The target was a DUF3224 domain-containing protein from Gammaproteobacteria.

Target sequence: MKASGTFDINLDPQNDAFAPVGRIIIDKTYLGDLSGSGIGQMISKRTPDGHAAYAAIEEFNGELNGKSGGFTLLHQGLMSADSQQLHIQIIEGSGHGDLVGISGTLDIIQSEQSHSYQLHFELSED

Starting nanobody, numbered sequentially along its chain: EVQLVESGGGLVQPGGSLRLSCAASGRTFNPNDMGWFRQAPGKGRELVASIIIRDGSTYYPDSVEGRFTISRDNAKRMVYLQMNSLRAEDTAVYYCAAGLFGVNEKGYYYWGQGTQVTVSS

Modelled complex:
């Protein structure tokens, strides 16, 4: 099954005195087939020669196609000036409300003035 | 909400210099990364400079290294791009951006509307 739409994002960098990597609180508003909020934390590192990595945990709460509930996303990204590998997946077992048993992956599609997503998901019962 | 407004674009001769400015306003100015991108007609956006605000580290692609310098003034909520030894191929719309990573456009979530730079005889 596929869900799509857009999101707005607000970033809130944190000042961790003893941490070697940057930490950021992410606050997304999802519009479209997902409707609700994504609150997360991200850590990242850039190397001097222009390679970067990030990891994030993001909590979605709201609706998916009118079904009320939420789930947790795990982000993993590896990037350079000319490549990126981005993997965003639903943590199995994290679904709650009407979304219990959800699994899947999220793709982010960036255009000139918008941030779009496609969620590829399944719902199953245990 | 963060808003970014570029200024300082214009017409300049080859070998000349130009300084772009980016004014940031809104909910917070203190983003993790700031960067400058450019886009020539019919081309994709290309990173030309970035700076990590926390530690001051910068990154430049080979095409502009030694000619372009990114800097910041946190008290004025400004980021600058000093462009020296300009060439015709530097002609593009230049965008200020703010976000998470200084390596490519997908790490940037706030964008200005752009300022035109034209290098021509």
């Amino acid at each position: 099954m596929k869900a799509s739409g857009t999101f707005d994002i607000n970033l809130d960098p944190q000042n961790d005195a003893f941490a070697p990597v940057g930490r950021i609180i992410i606050d997304k508003t999802y519009l479209g087939d997902l409707s609700g909020s994504g609150i997360g934390q991200m850590i990242s590192k850039r190397t001097p020669d222009g390679h970067a990595a990030y990891a994030a945990i993001e909590e979605f709460n709201g609706e998916l196609n009118g079904k009320s509930g939420g789930f947790t996303l795990l982000h993993q990204g590896l990037m350079s000036a000319d490549s990126q590998q981005l993997h965003i997946q639903i943590i199995e077992g994290s679904g709650h409300g009407d979304l219990v048993g959800i699994s899947g992956t999220l793709d982010i599609i960036q255009s000139e003035q918008s941030h779009s997503y496609q969620l590829h998901f399944e719902l199953s019962e245990d | 909400e963060v808003q970014l407004v570029e200024s300082g674009g214009g017409l300049v001769q080859p070998g000349g210099s130009l300084r772009l400015s980016c004014a940031a306003s809104g909910r917070t100015f203190n983003p993790n990364d700031m960067g400058w991108f450019r886009q020539a007609p019919g081309k994709g956006r290309e990173l030309v400079a970035s700076i990590i605000i926390r530690d001051g580290s910068t990154y430049y692609p080979d095409s502009v290294e030694g000619r372009f310098t990114i800097s910041r003034d946190n008290a004025k909520r400004m980021v600058y791009l000093q462009m020296n030894s300009l060439r015709a191929e530097d002609t593009a719309v230049y965008y200020c951006a703010a976000g998470l990573f200084g390596v490519n456009e997908k790490g940037y979530y706030y964008w200005g509307q752009g300022t035109q730079v034209t290098v021509s005889s």

Nothing was measured at the bench; every structure and every effect on binding was predicted by a model.

The first design carried Y109H in CDR3, where the tyrosine lay against target I9, L11 and H115 and made a backbone hydrogen bond to H115. The predicted effect on binding was unfavorable. The variant could not be placed reliably, but the smaller, more polar ring may have covered this largely nonpolar patch less well.

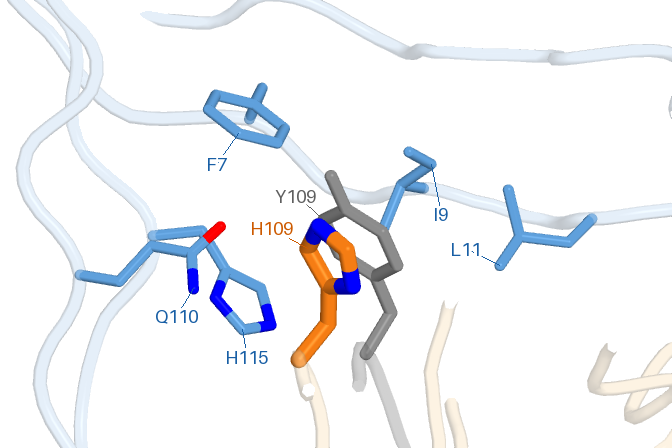
Y109H is shown with the old side chain in gray, the new one in orange, and target F7, I9, L11, Q110 and H115 in blue. Here and below, any dashes link polar atoms that lie close in one sampled model; the text goes by what most predictions agree on, which may be fewer bonds.

P31E replaced a CDR1 proline that only grazed target P13. With this mutation, the binder was expected to underperform the incumbent, the best design so far. No dependable pose emerged, and so slight a contact did not explain the loss.

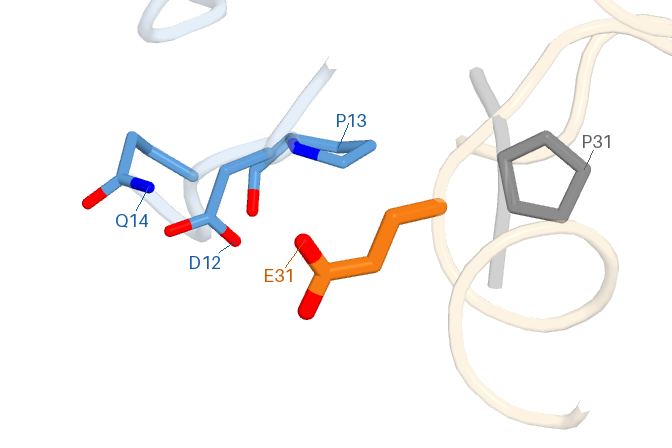
P31E is overlaid on the earlier design's pose, beside target D12, P13 and Q14.

The next design combined S57L in CDR2 with L100E in CDR3. The serine made a backbone hydrogen bond to target R46, and the leucine rested on target L11, I24 and M42. Under the pair, predicted affinity went down. The new contacts were uncertain; a charge on a hydrophobic patch was a plausible cost, though the two effects could not be separated.

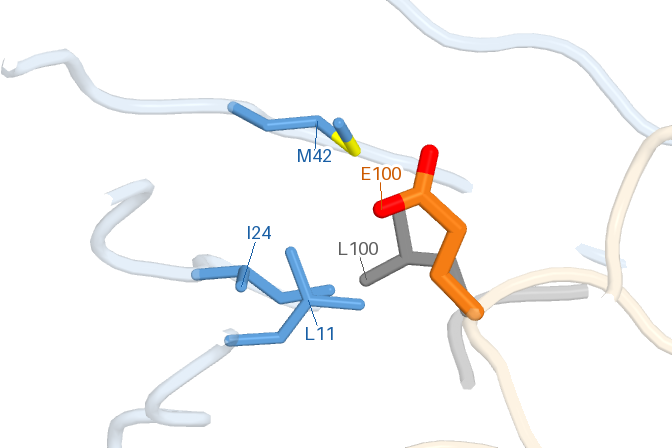
L100E is shown with target L11, I24 and M42.

G102H added a side chain to a CDR3 glycine whose backbone hydrogen-bonded to target R46. Per the model, it probably impaired recognition. The geometry was unresolved, but the loop may have needed glycine's small size or flexibility to approach the arginine.

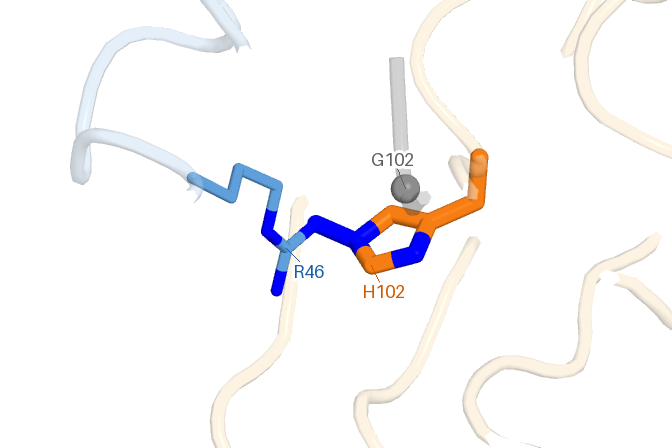
G102H appears beside target R46.

S57R changed the CDR2 serine that also bonded to target R46 through its backbone. Binding was predicted to be poorer. No trustworthy pose was found, although repulsion between the two arginines was one possible cause.

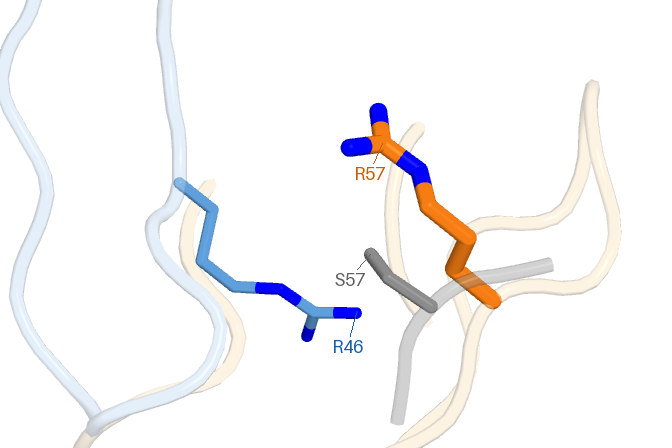
S57R is drawn with target R46.

Y109A removed the CDR3 ring that lay on target I9, L11 and H115. Its computed effect on binding was unfavorable. The alanine's contacts could not be established, but a methyl group presumably replaced little of the tyrosine's packing.

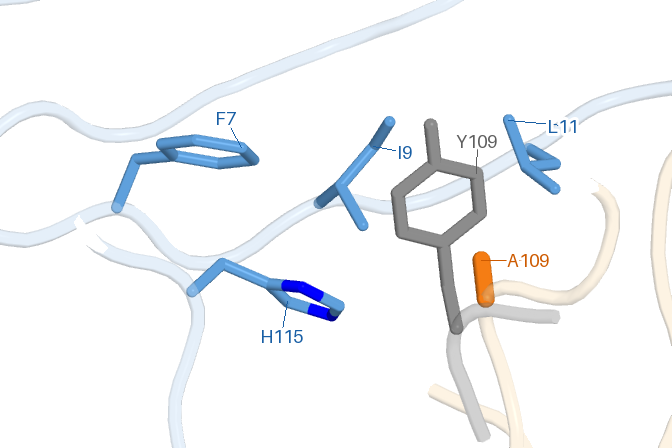
Y109A is shown among target F7, I9, L11 and H115.

I52L and Y109T came together, altering a CDR2 isoleucine that leaned on target R46 and the same tyrosine over target I9, L11 and H115. With both included, the binder was expected to track the incumbent closely, and the starting design stayed. Without a reliable structure or either single mutant, it was unclear whether threonine was tolerated or leucine offset a loss.

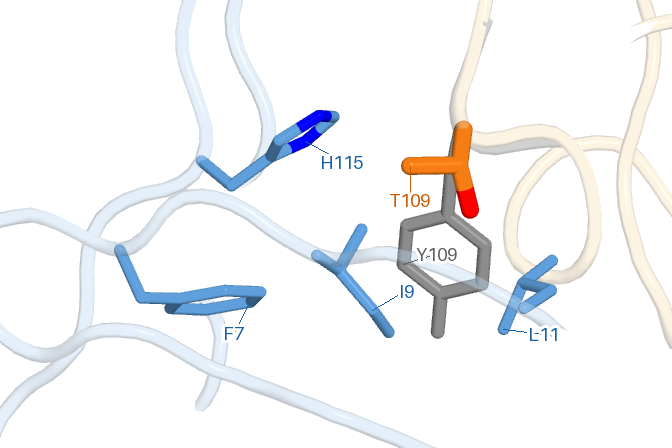
Y109T is overlaid on the earlier design's pose, with target F7, I9, L11 and H115.

Y110W replaced a CDR3 tyrosine that hydrogen-bonded to the backbone of target I9. Predicted affinity went up, and this design became the incumbent. The tryptophan settled against target L11, which binder Y109 ceased to touch. Covering the leucine with a broad indole was apparently worth more than the hydrogen bond given up.

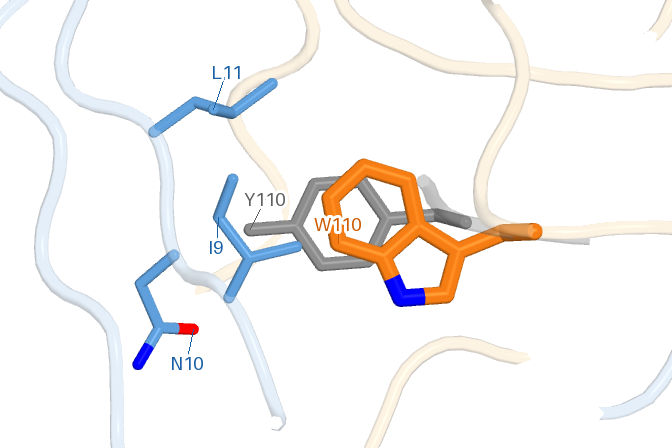
Y110W appears with target I9, N10 and L11.

R54K exchanged a CDR2 arginine that lightly brushed target Q14 and G22. Per the model, recognition was probably left intact, and the mutation was not kept. The lysine met target N15, suggesting that one peripheral contact had been traded for another of similar worth.

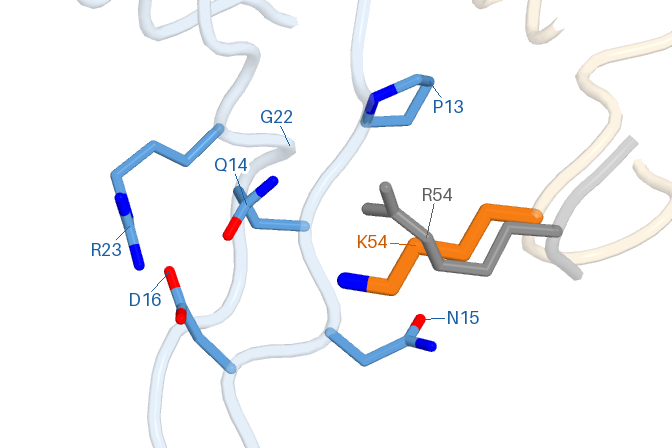
R54K is shown near target Q14, N15 and G22.

L100F put an aromatic ring in place of the CDR3 leucine on target L11, I24 and M42. Modelled binding was poorer. The phenylalanine retained those partners and also reached target S44 and Y54, so the contacts alone did not explain the decline. The rigid ring may have fitted the site less comfortably than leucine.

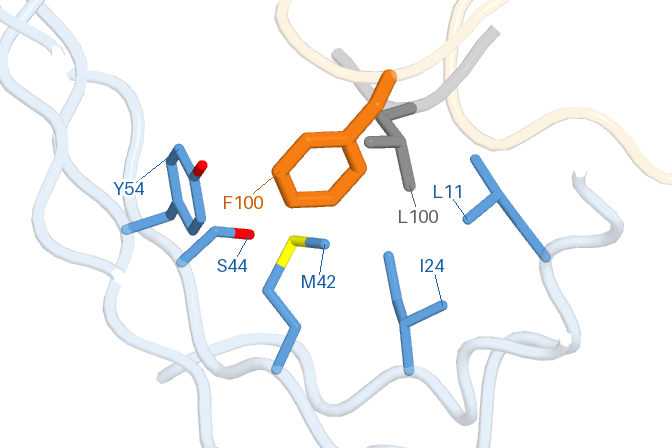
L100F is drawn among target L11, I24, M42, S44 and Y54.

Y109N altered the CDR3 tyrosine, which now rested against target I9, Q110 and H115. The predicted effect was strongly unfavorable. The variant had no well-defined pose, but a short polar amide was probably a poor substitute for the ring's broad face.

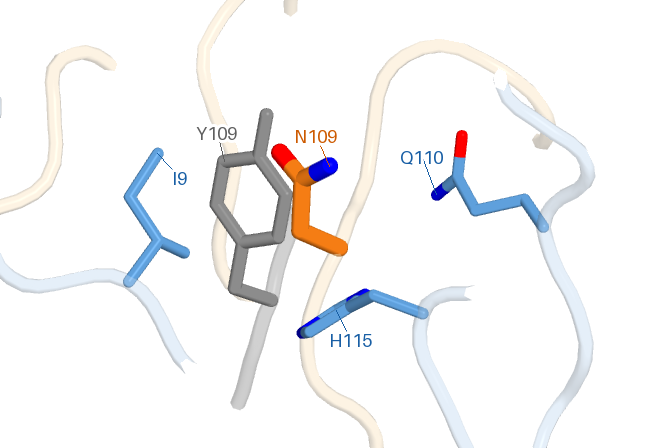
Y109N appears with target I9, Q110 and H115.

T58D was paired with L100W, changing a CDR2 threonine at the fringe of target R46 and the CDR3 leucine on target L11, I24 and M42. With both present, the binder was expected to fall short of the incumbent. Neither residue could be located with confidence or blamed alone, though crowding by tryptophan would have been consistent with the phenylalanine result.

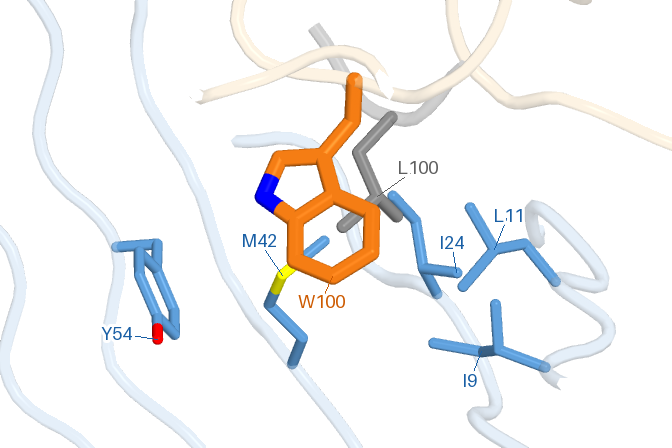
L100W is shown with target I9, L11, I24, M42 and Y54.

G107F replaced a CDR3 glycine that scarcely reached target Q110. Predicted affinity rose sharply, and the design became the incumbent, with Y110W retained. The ring lay on target M79 and L86, probably burying hydrophobic surface that glycine had left uncovered.

Other contacts shifted too. Binder N104 gained a hydrogen bond to target Q84, while binder K106 packed against target I108 and bonded to its backbone. Binder D33 lost a salt bridge to target R46, and binder N104 and Y109 lost packing against target A81 and Q110, respectively.

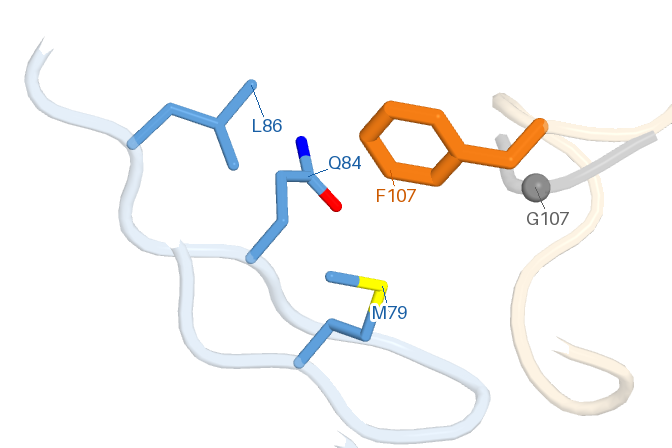
G107F is drawn beside target M79, Q84 and L86.

E105R and K106D reversed two adjacent CDR3 charges. The glutamate made a backbone hydrogen bond to target Q110. The lysine touched target Q84, I108 and Q110, bonding to the backbone of I108 and, through its own backbone, to target Q110 and H115. Per the model, the pair probably enhanced recognition, and both mutations were carried forward.

Binder R105 only skimmed target E112, while D106 kept its contacts with target Q110 and took over from binder N104 in hydrogen-bonding to target Q84. Binder Y109 gained a hydrogen bond to target Q110, and binder R45 and Y59 gained packing against target E112 and R46, respectively. A better-matched polar network may have been responsible, but neither mutation was tested alone.

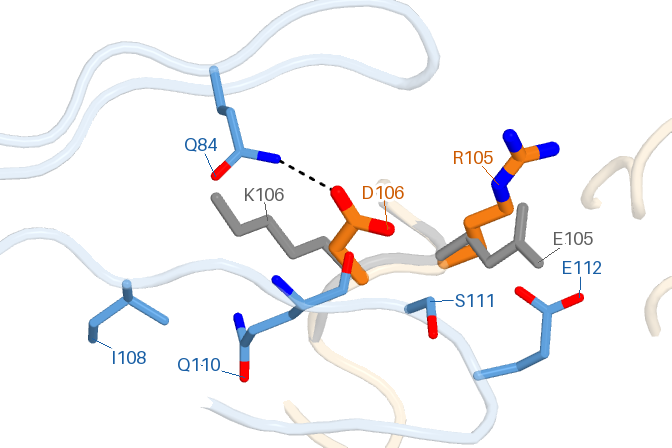
E105R and K106D are shown with target Q84, I108, Q110, S111 and E112.

R54Y changed the CDR2 arginine, now in marginal contact with target Q14. Binding was predicted to be comparable, and the incumbent stood. The tyrosine lay against target G22, while binder N32 and Y59 lost contact with target I24 and R46, respectively. These small changes may have cancelled out.

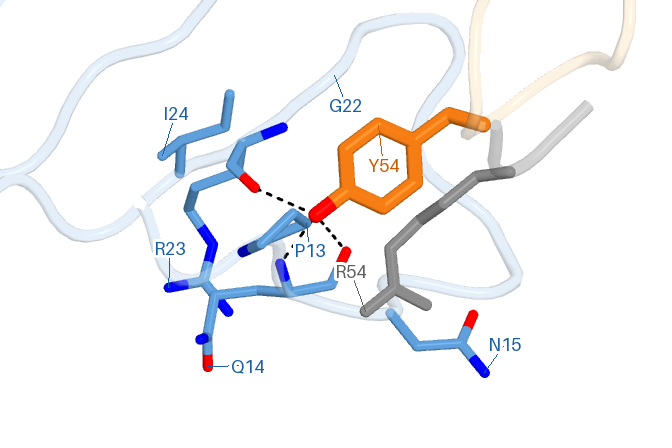
R54Y appears near target Q14, G22 and I24.

F107G took away the CDR3 ring that by now touched target M79, Q84 and L86. The computed effect was strongly unfavorable. Glycine held no persistent contact, and new packing by binder V103, N104 and D106 against target A52, A81 and Q84, respectively, did not compensate. The reversal supported the inference that the ring's own packing mattered.

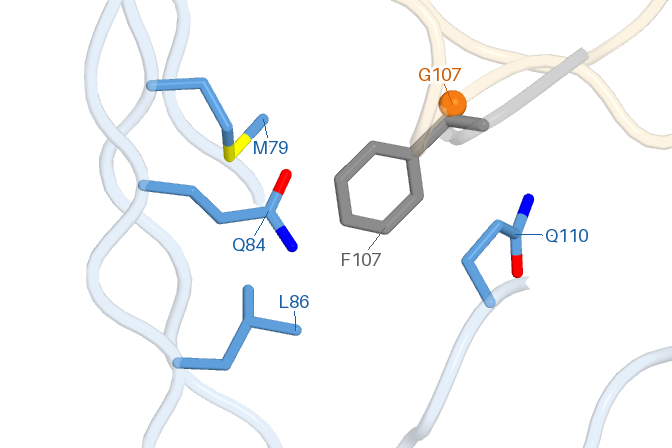
F107G is drawn with target M79, Q84, L86 and Q110.

Y109A was tried again, now that the tyrosine packed against target I9, Q110 and H115 and hydrogen-bonded to Q110. With alanine there, the binder was expected to underperform the incumbent by a wide margin. Its pose was uncertain, but loss of the ring's packing, and perhaps the hydrogen bond, offered a likely reason.

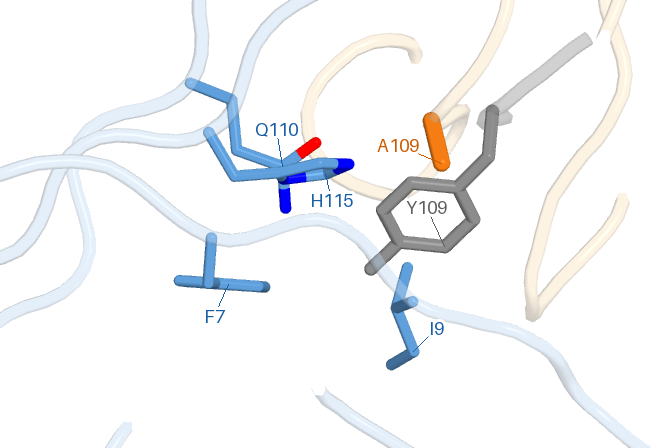
Y109A is shown beside target F7, I9, Q110 and H115.

F101D replaced a CDR3 phenylalanine seated on target M42, S44, Y54 and M79. Predicted affinity fell steeply. The aspartate made only glancing contact with target A52, and binder Y59 and V103 lost their packing against target R46 and M79, respectively. A short, charged side chain probably could neither fill this mostly hydrophobic site nor repay the cost of shedding its water.

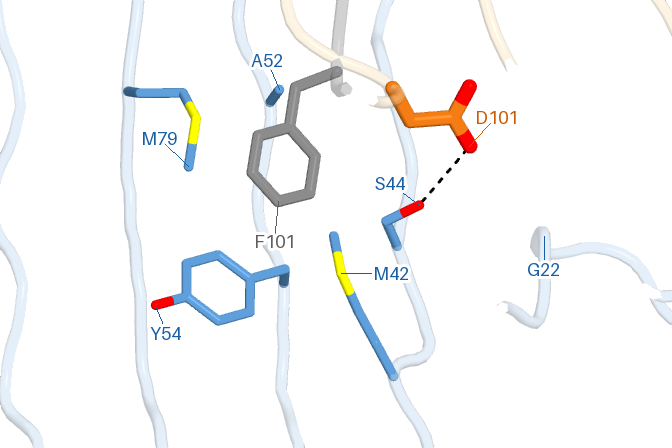
F101D appears among target M42, S44, A52, Y54 and M79.

The best design overall carried E105R, K106D, G107F and Y110W. It was predicted to bind far better than the starting nanobody, and its interface was modelled with confidence.

Final sequence: EVQLVESGGGLVQPGGSLRLSCAASGRTFNPNDMGWFRQAPGKGRELVASIIIRDGSTYYPDSVEGRFTISRDNAKRMVYLQMNSLRAEDTAVYYCAAGLFGVNRDFYYWWGQGTQVTVSS

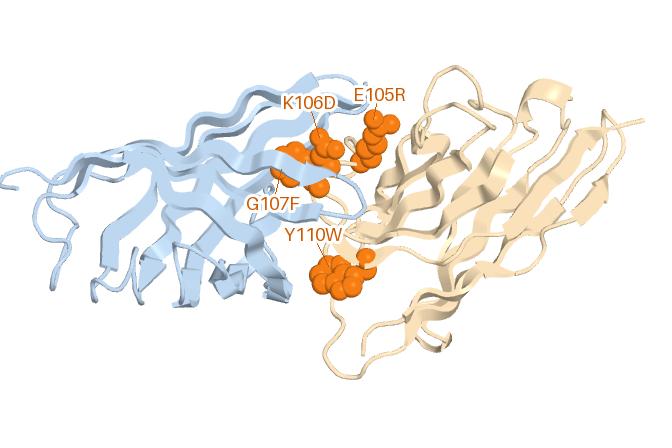
The final complex is shown with the target in pale blue, the binder in pale orange, and the side chains that differ from the start as orange spheres.

The predictions favored a CDR3 that covered the target's strands with well-fitted hydrophobic side chains. The clearest preferences were for phenylalanine at binder position 107, against target M79 and L86, and at 101, against target M42, Y54 and M79. Tryptophan at 110 suited target L11, and leucine at 100 suited target L11 and M42. Tyrosine at 109, over target I9, Q110 and H115, surpassed every single substitution tried; threonine matched it in a design that also carried I52L.

Around this core, the favored binder held target R46 with S50, I52, S57 and G102, and carried R105 and D106 as a pair near target E112 and Q84. Binder position 54 accepted lysine or tyrosine without benefit. The predictions argued against acidic residues in the hydrophobic core, aromatic bulk at binder position 100, histidine at 102, arginine at 57 and glutamate at 31, and most strongly against stripping the rings from 101, 107 or 109.